# Antibody variants against a GIY-YIG domain-containing protein

An arginine on a strand of the target, a GIY-YIG domain-containing protein from Alphaproteobacteria, meets both chains of this antibody Fv.

Target: MVSKSERKAAVAAWQEVPKAAGVYALRCAASGEVWVGSAPDLATIENRVLFTLRQGGNPHRSLQAAWDAHGADGVVFERLEELDPETPGVARARALKDMAARWRERLSAVAI

Starting design: VH: QVQLQESGPGLVKPSQTLSLTCSFSGFSLSTRGVAVGWIRQPSGKGLEWLAHISSSDGKFYNPSLKSRLTISKDTSKNQVSLKITSVTAADTAVYFCAHLSVFWLNFDYWGQGTLVTVSS VL: DIQMTQSTSSLSASVGDRVTITCRASQSINNNLNWYQQKPGKAVKLLIYYADILQSGVPSRFSGSGSGTDYTLTISSLQQEDFATYFCQQGYGTRLTFGQGTKLEIK

In silico complex, binder last:
């Protein structure tokens, strides 16, 4: 049904979509513990974090322990803030770092 | 665009079971991190959380009422139901359903509420 | 269980006044504190969550502050439409609990 040229056009259009960079959190509902990180692609990091937690291989010990104790209902992922897409490329890493630090302080969160 | 609407019997006799239904639109209980909860308010009084049910079918009940409460969902119909057994006059209240963010544990969208009166 | 206390049950103020409403938790709740507005016969409205985050669509004259056990809701310049009852709610413990409410009456 989909032609070869239609598949190439779809791949090209997808490759041109800007990645949403920003800051994310996980929270353990039972303990109130919060973990805050940042990523250049929030969609990719969400999938990666949840995958590693399900496999028992997340590198952040306290987060993995909370997941092991409470499961998917007990540890919830949230996108906190997206970086302004107009942010110049040379400033993006610093802007993400500063944004994550502000959220960590606000939420009394563990760095991840 | 998020909307919730409660429906219930209006009048229930003591010792009977109160059944409430929340119908909602603008979100789905198939979405991670979403729950629907029930809160009640007796006339001239404060708000009391009763129960909530998450998209993962996690059920959470007010411990003071737990033996009398049953919460359930029908994700395909966008409905959540609450049953309260053995009602008394103390169960007379306005009953609200509300969207709950599981991350923030806040009730960010509420229905208008439905009055239930328990009277012989 | 975590008990939420709003020590003032009603409060009168004039349009343009700065109004504060307080809420105290029986133990530290680590900013897991939400504020709601209820007008007679209307759906309840979330104003503030996580102690100080303003809900989308809520006027900027509303703000929240506090930490630990003591939290406040502030209306910087009271408007006629702000006549309502205000509730705090904790989202920290296993049981979600509300304060008793503070009725704000406009003179």

All structures and binding outcomes here are computed by a model, not measured. Numbering is sequential along each chain. Antibody residues are marked heavy-chain or light-chain; the rest are the target's. Each trial edits the template, the best design so far.

## Trial 1

What happens on changing heavy-chain Val102 to Met, where CDR-H3 rests against Val76?

Result: The edit is predicted to improve binding greatly and is carried forward. Methionine keeps the Val76 contact, while heavy-chain Phe60 gains Asp73 and light-chain Tyr92 gains Ser31. Its flexibility may let both chains settle closer.

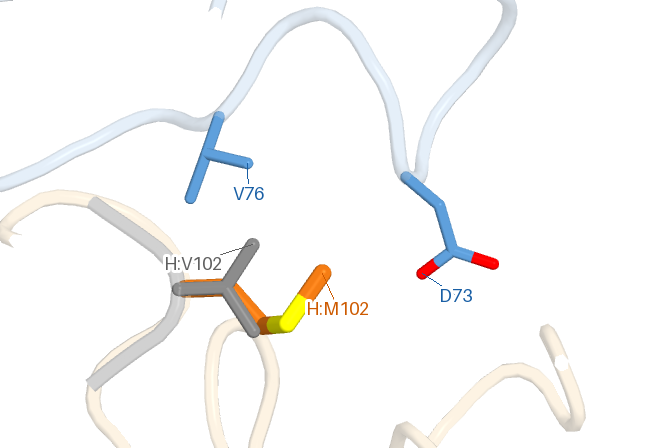
Heavy-chain Val102 (gray) to Met (orange), with target Asp73 and Val76 (blue). The close-ups each come from a single predicted structure, whose polar contacts are dashed; the discussion ignores those that don't recur across predictions.

## Trial 2

Heavy-chain Phe103 (CDR-H3) lies against Ala25, Leu26, Arg27, Val76, Glu78 and Leu80; light-chain Asp52 (CDR-L2) salt-bridges Arg106. What about heavy-chain Phe103 to Val with light-chain Asp52 to Tyr?

Result: The pair is predicted to be strongly deleterious, and the antibody cannot be placed reliably. Valine probably underfills the ring's space, though neither edit is isolated.

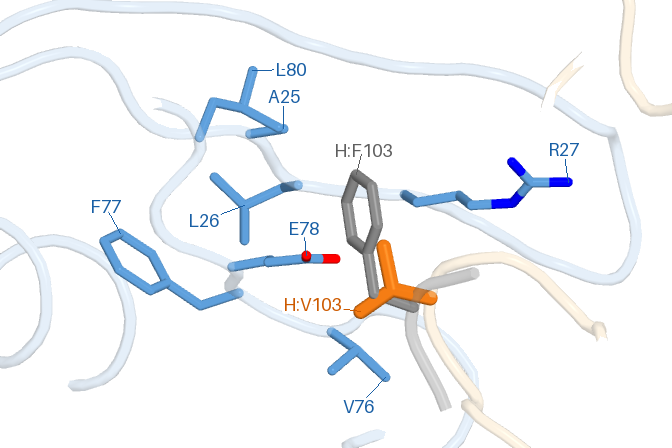
Heavy-chain Phe103 to Val, with Ala25, Arg27 and Glu78.

## Trial 3

How does light-chain Asn32 to Glu, at a CDR-L1 hydrogen bond to Arg27, fare alongside light-chain Asp52 to His, at the Arg106 salt bridge?

Result: It is far inferior by the score. No dependable complex emerges, so contacts cannot explain why.

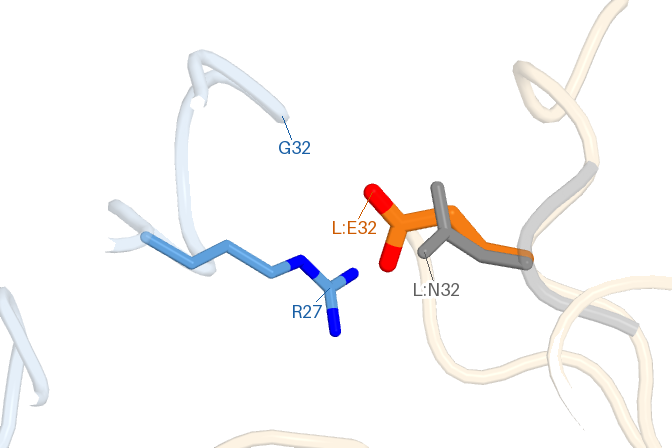
Light-chain Asn32 to Glu, overlaid on the template's pose, with Arg27 and Gly32.

## Trial 4

Heavy-chain Ser56 (CDR-H2) hydrogen-bonds to Asp73, and light-chain Tyr50 (CDR-L2) leans on Leu107. What follows from heavy-chain Ser56 to Asp with light-chain Tyr50 to Val?

Result: The edits are expected to reduce affinity sharply. Aspartate puts negative charge beside Asp73, and valine hardly reaches Leu107. Repulsion is a plausible contributor.

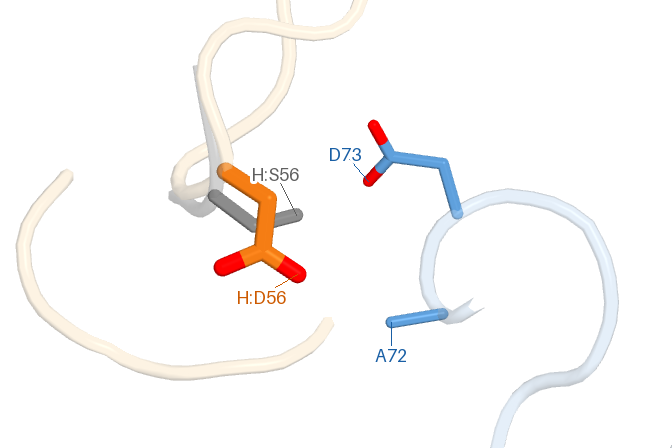
Heavy-chain Ser56 to Asp, with Ala72 and Asp73.

## Trial 5

What about heavy-chain Ser56 to Gly, at that same Asp73 bond, plus light-chain Thr94 to Leu, at a CDR-L3 position without steady contacts?

Result: This variant is predicted to bind more weakly. Glycine only grazes Asp73, and leucine Ala29. Heavy-chain Arg32 loses its Glu46 salt bridge, and the contacts gained in trial 1 disappear, suggesting a wider shift.

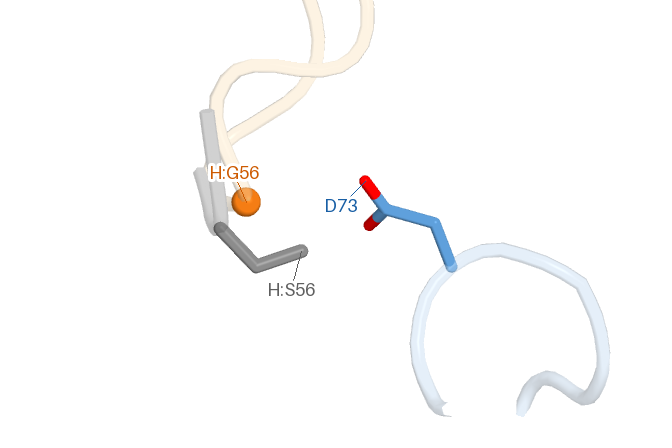
Heavy-chain Ser56 to Gly, with Asp73.

## Trial 6

What comes of light-chain Tyr50 to Trp, against Leu107, with light-chain Tyr92 to Lys, where CDR-L3 touches Ser31 and hydrogen-bonds to its backbone?

Result: The pair is predicted to be beneficial and enters the template. Tryptophan spans Arg27 and Leu107, while lysine brushes Arg27 and Ala29. Aromatic rings suit arginine's flat charged group, though either edit could be responsible.

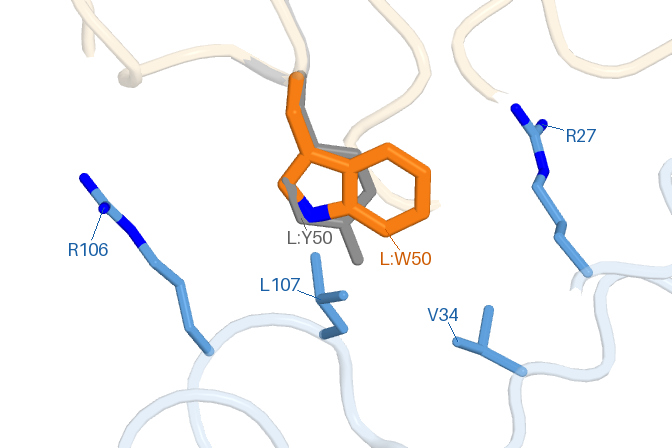
Light-chain Tyr50 to Trp, with Arg27 and Leu107.

## Trial 7

How about heavy-chain Phe60 to His, where CDR-H2 meets Asp73, with light-chain Trp50 to Leu, over Arg27 and Leu107?

Result: Binding is predicted to be much weaker. Histidine hydrogen-bonds to Asp73, but leucine scarcely reaches either partner, and light-chain Ile53 leaves Trp103. Uncovering Arg27 may be costly.

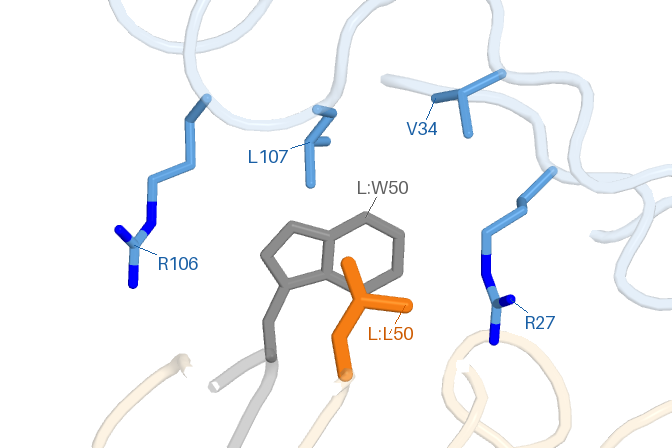
Light-chain Trp50 to Leu, with Arg27 and Leu107.

## Trial 8

Heavy-chain Trp104 (CDR-H3) hydrogen-bonds to Glu78 and nestles against Leu80 and Leu107. What does heavy-chain Trp104 to Phe do?

Result: This edit alone is predicted to impair binding severely. Phenylalanine touches Glu78 and Leu80 but loses the hydrogen bond and Leu107. Tryptophan's ring NH and reach probably both matter.

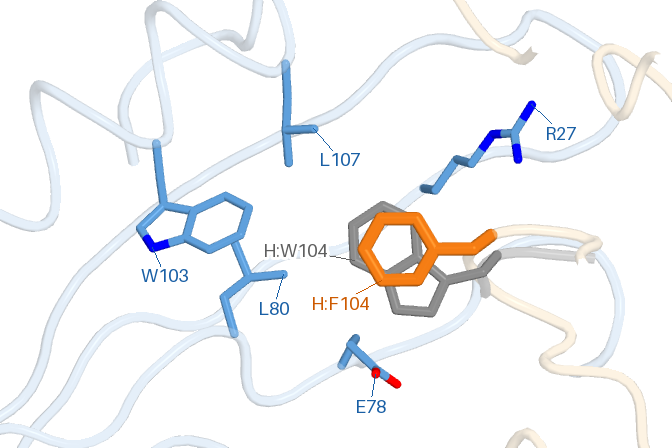
Heavy-chain Trp104 to Phe, with Glu78, Leu80 and Leu107.

## Trial 9

What if light-chain Asn32 to Trp, at the Arg27 hydrogen bond, accompanies light-chain Trp50 to Tyr, over Arg27 and Leu107?

Result: The variant is superior by the score and becomes the template. The new tryptophan covers Arg27 and Val34, while tyrosine touches Leu107 and hydrogen-bonds to Arg106's backbone. The light-chain Lys92 backbone also bonds to Arg27. Arg27 thus keeps an aromatic partner as new bonds form, which may explain the gain.

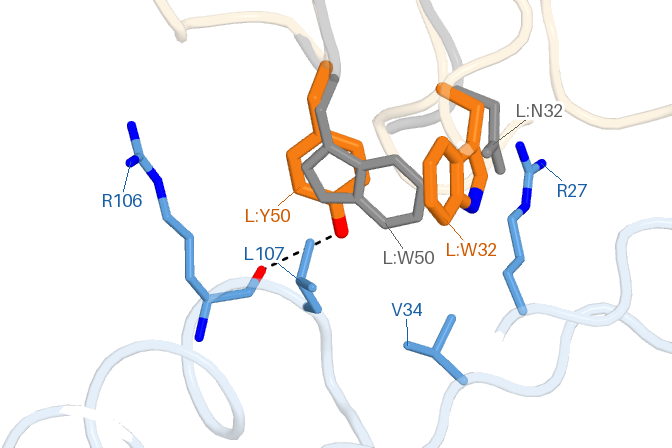
Light-chain Trp50 to Tyr and light-chain Asn32 to Trp, with Arg27, Val34, Arg106 and Leu107.

## Trial 10

Heavy-chain Gly33 (CDR-H1) skims Val76, and the light-chain Gly91 backbone (CDR-L3) hydrogen-bonds to Arg27. What about heavy-chain Gly33 to Asp with light-chain Gly91 to Arg?

Result: A large reduction in affinity is expected. Aspartate contacts Val76 and Phe77 but lies near Glu46, and the new arginine lies near Arg27. Like-charge repulsion probably outweighs the added contacts.

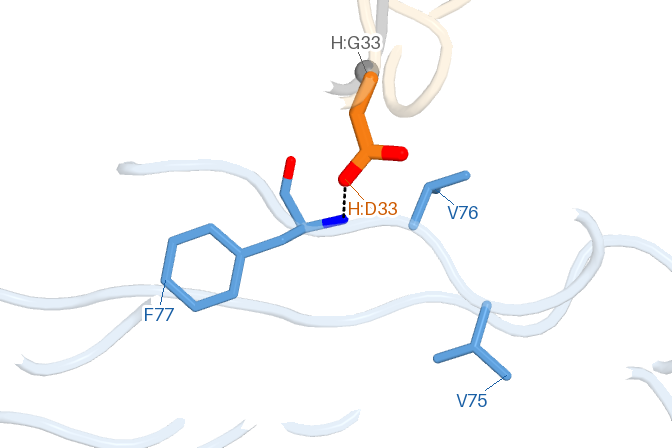
Heavy-chain Gly33 to Asp, with Val76 and Phe77.

## Trial 11

How does heavy-chain Ser54 to Thr, at a CDR-H2 hydrogen bond to Asp73, combine with light-chain Gly91 to Val, beside Arg27?

Result: The pair is predicted to be neutral, and the template stays. Both hydrogen bonds persist. Threonine adds packing against Asp73, perhaps offset by light-chain Trp32 leaving Val34.

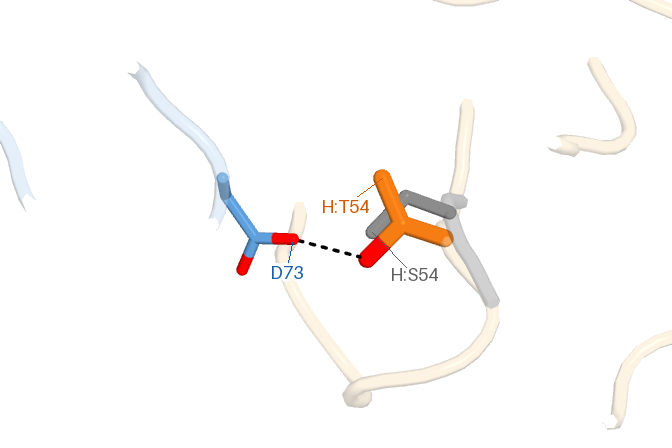
Heavy-chain Ser54 to Thr, with Asp73.

## Trial 12

Heavy-chain Arg32 (CDR-H1) salt-bridges Glu46 and touches Leu50, near positively charged Arg54. What does heavy-chain Arg32 to Tyr bring?

Result: Predicted binding is about the same, so arginine remains. Tyrosine contacts Leu50, Ala72, Val76 and Phe77 and hydrogen-bonds to Val75's backbone. This may balance losing the salt bridge and heavy-chain Ser56's bond to Asp73.

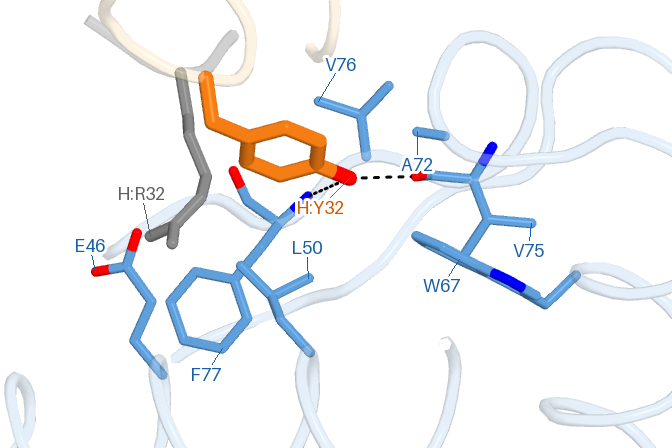
Heavy-chain Arg32 to Tyr, with Glu46, Leu50 and Val75.

## Trial 13

What about heavy-chain Phe103 to His, amid Ala25, Leu26, Arg27, Val76 and Glu78, with light-chain Thr94 to Ile, at a faint Ala29 contact?

Result: The pair is predicted to be deleterious. Histidine keeps those partners except Ala25, isoleucine finds no steady contact, and heavy-chain Ser56 releases Asp73. A polar ring may suit this largely hydrophobic patch less well.

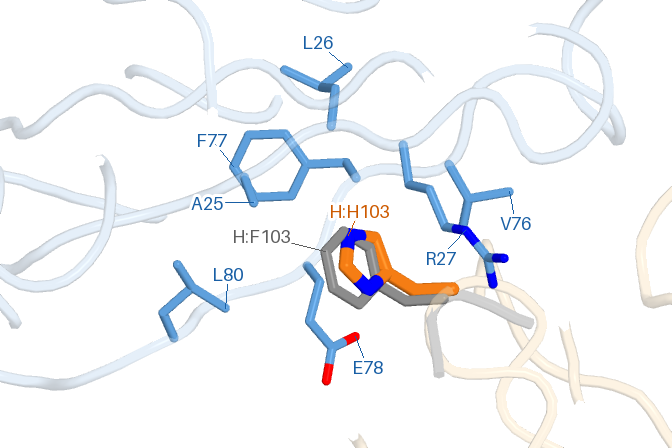
Heavy-chain Phe103 to His, with Ala25, Arg27 and Val76.

## Trial 14

What follows from heavy-chain Gly33 to Ala, near Val76, with light-chain Tyr50 to Asn, at Leu107 and the Arg106 backbone?

Result: The variant is comparable by the score and is not kept. Alanine grazes Val76 and Phe77, and asparagine Arg106 and Leu107. The tyrosine may be dispensable with light-chain Trp32 covering Arg27.

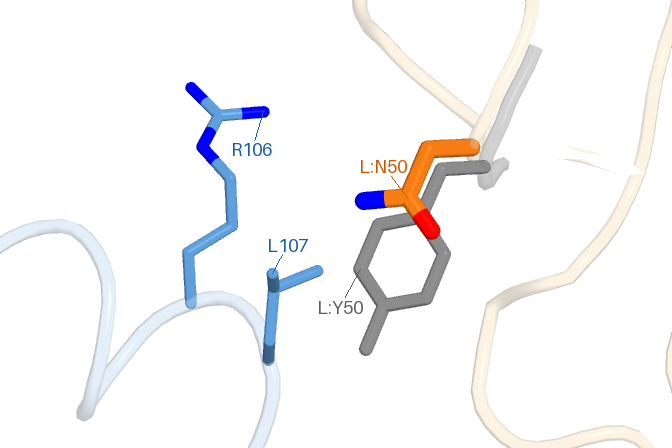
Light-chain Tyr50 to Asn, with Arg106 and Leu107.

## Trial 15

How does heavy-chain Gly58 to Gln, where the CDR-H2 backbone bonds to Asp73, fare with light-chain Asp52 to Ser, at the Arg106 salt bridge?

Result: Little change in affinity is expected, and the template stands. Glutamine rests against Asp73 while serine hardly reaches Arg106, suggesting the salt bridge is not essential.

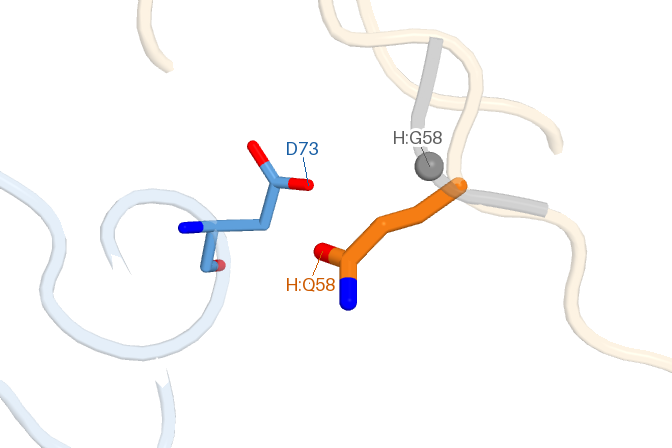
Heavy-chain Gly58 to Gln, with Asp73.

## What does this target want from a binder?

The best design comes from trial 9 and is predicted to bind far more tightly than the start. It carries heavy-chain Val102 to Met, light-chain Asn32 to Trp and light-chain Tyr92 to Lys.

Final design: VH: QVQLQESGPGLVKPSQTLSLTCSFSGFSLSTRGVAVGWIRQPSGKGLEWLAHISSSDGKFYNPSLKSRLTISKDTSKNQVSLKITSVTAADTAVYFCAHLSMFWLNFDYWGQGTLVTVSS VL: DIQMTQSTSSLSASVGDRVTITCRASQSINNWLNWYQQKPGKAVKLLIYYADILQSGVPSRFSGSGSGTDYTLTISSLQQEDFATYFCQQGKGTRLTFGQGTKLEIK

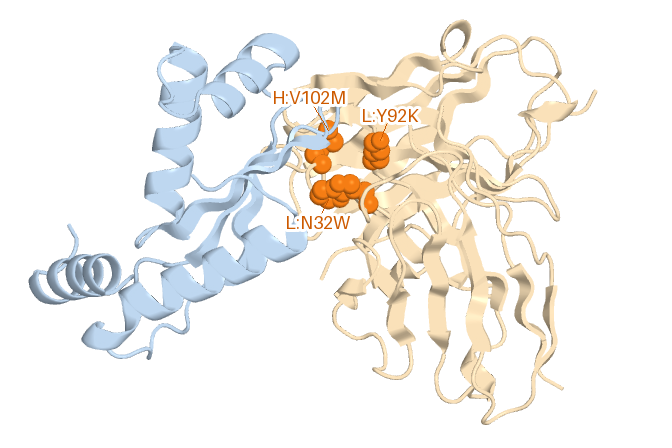
The final complex, target pale blue and antibody pale orange, with side chains that differ from the start as orange spheres.

The predictions favor large hydrophobic side chains on the target's strands: heavy-chain Met102, heavy-chain Phe103 and heavy-chain Trp104, which also hydrogen-bonds to Glu78. Around Arg27 they favor backbone hydrogen bonds and an aromatic cover such as light-chain Trp32; around Asp73, uncharged hydroxyl groups at heavy-chain positions 54 and 56.

Heavy-chain position 32 accepts tyrosine, and in paired edits to the best design, light-chain positions 50 and 52 tolerate small polar residues. The predictions disfavor shrinking the CDR-H3 rings and, judging from paired edits, placing negative charge near Asp73 or Glu46 or arginine at light-chain position 91, beside Arg27.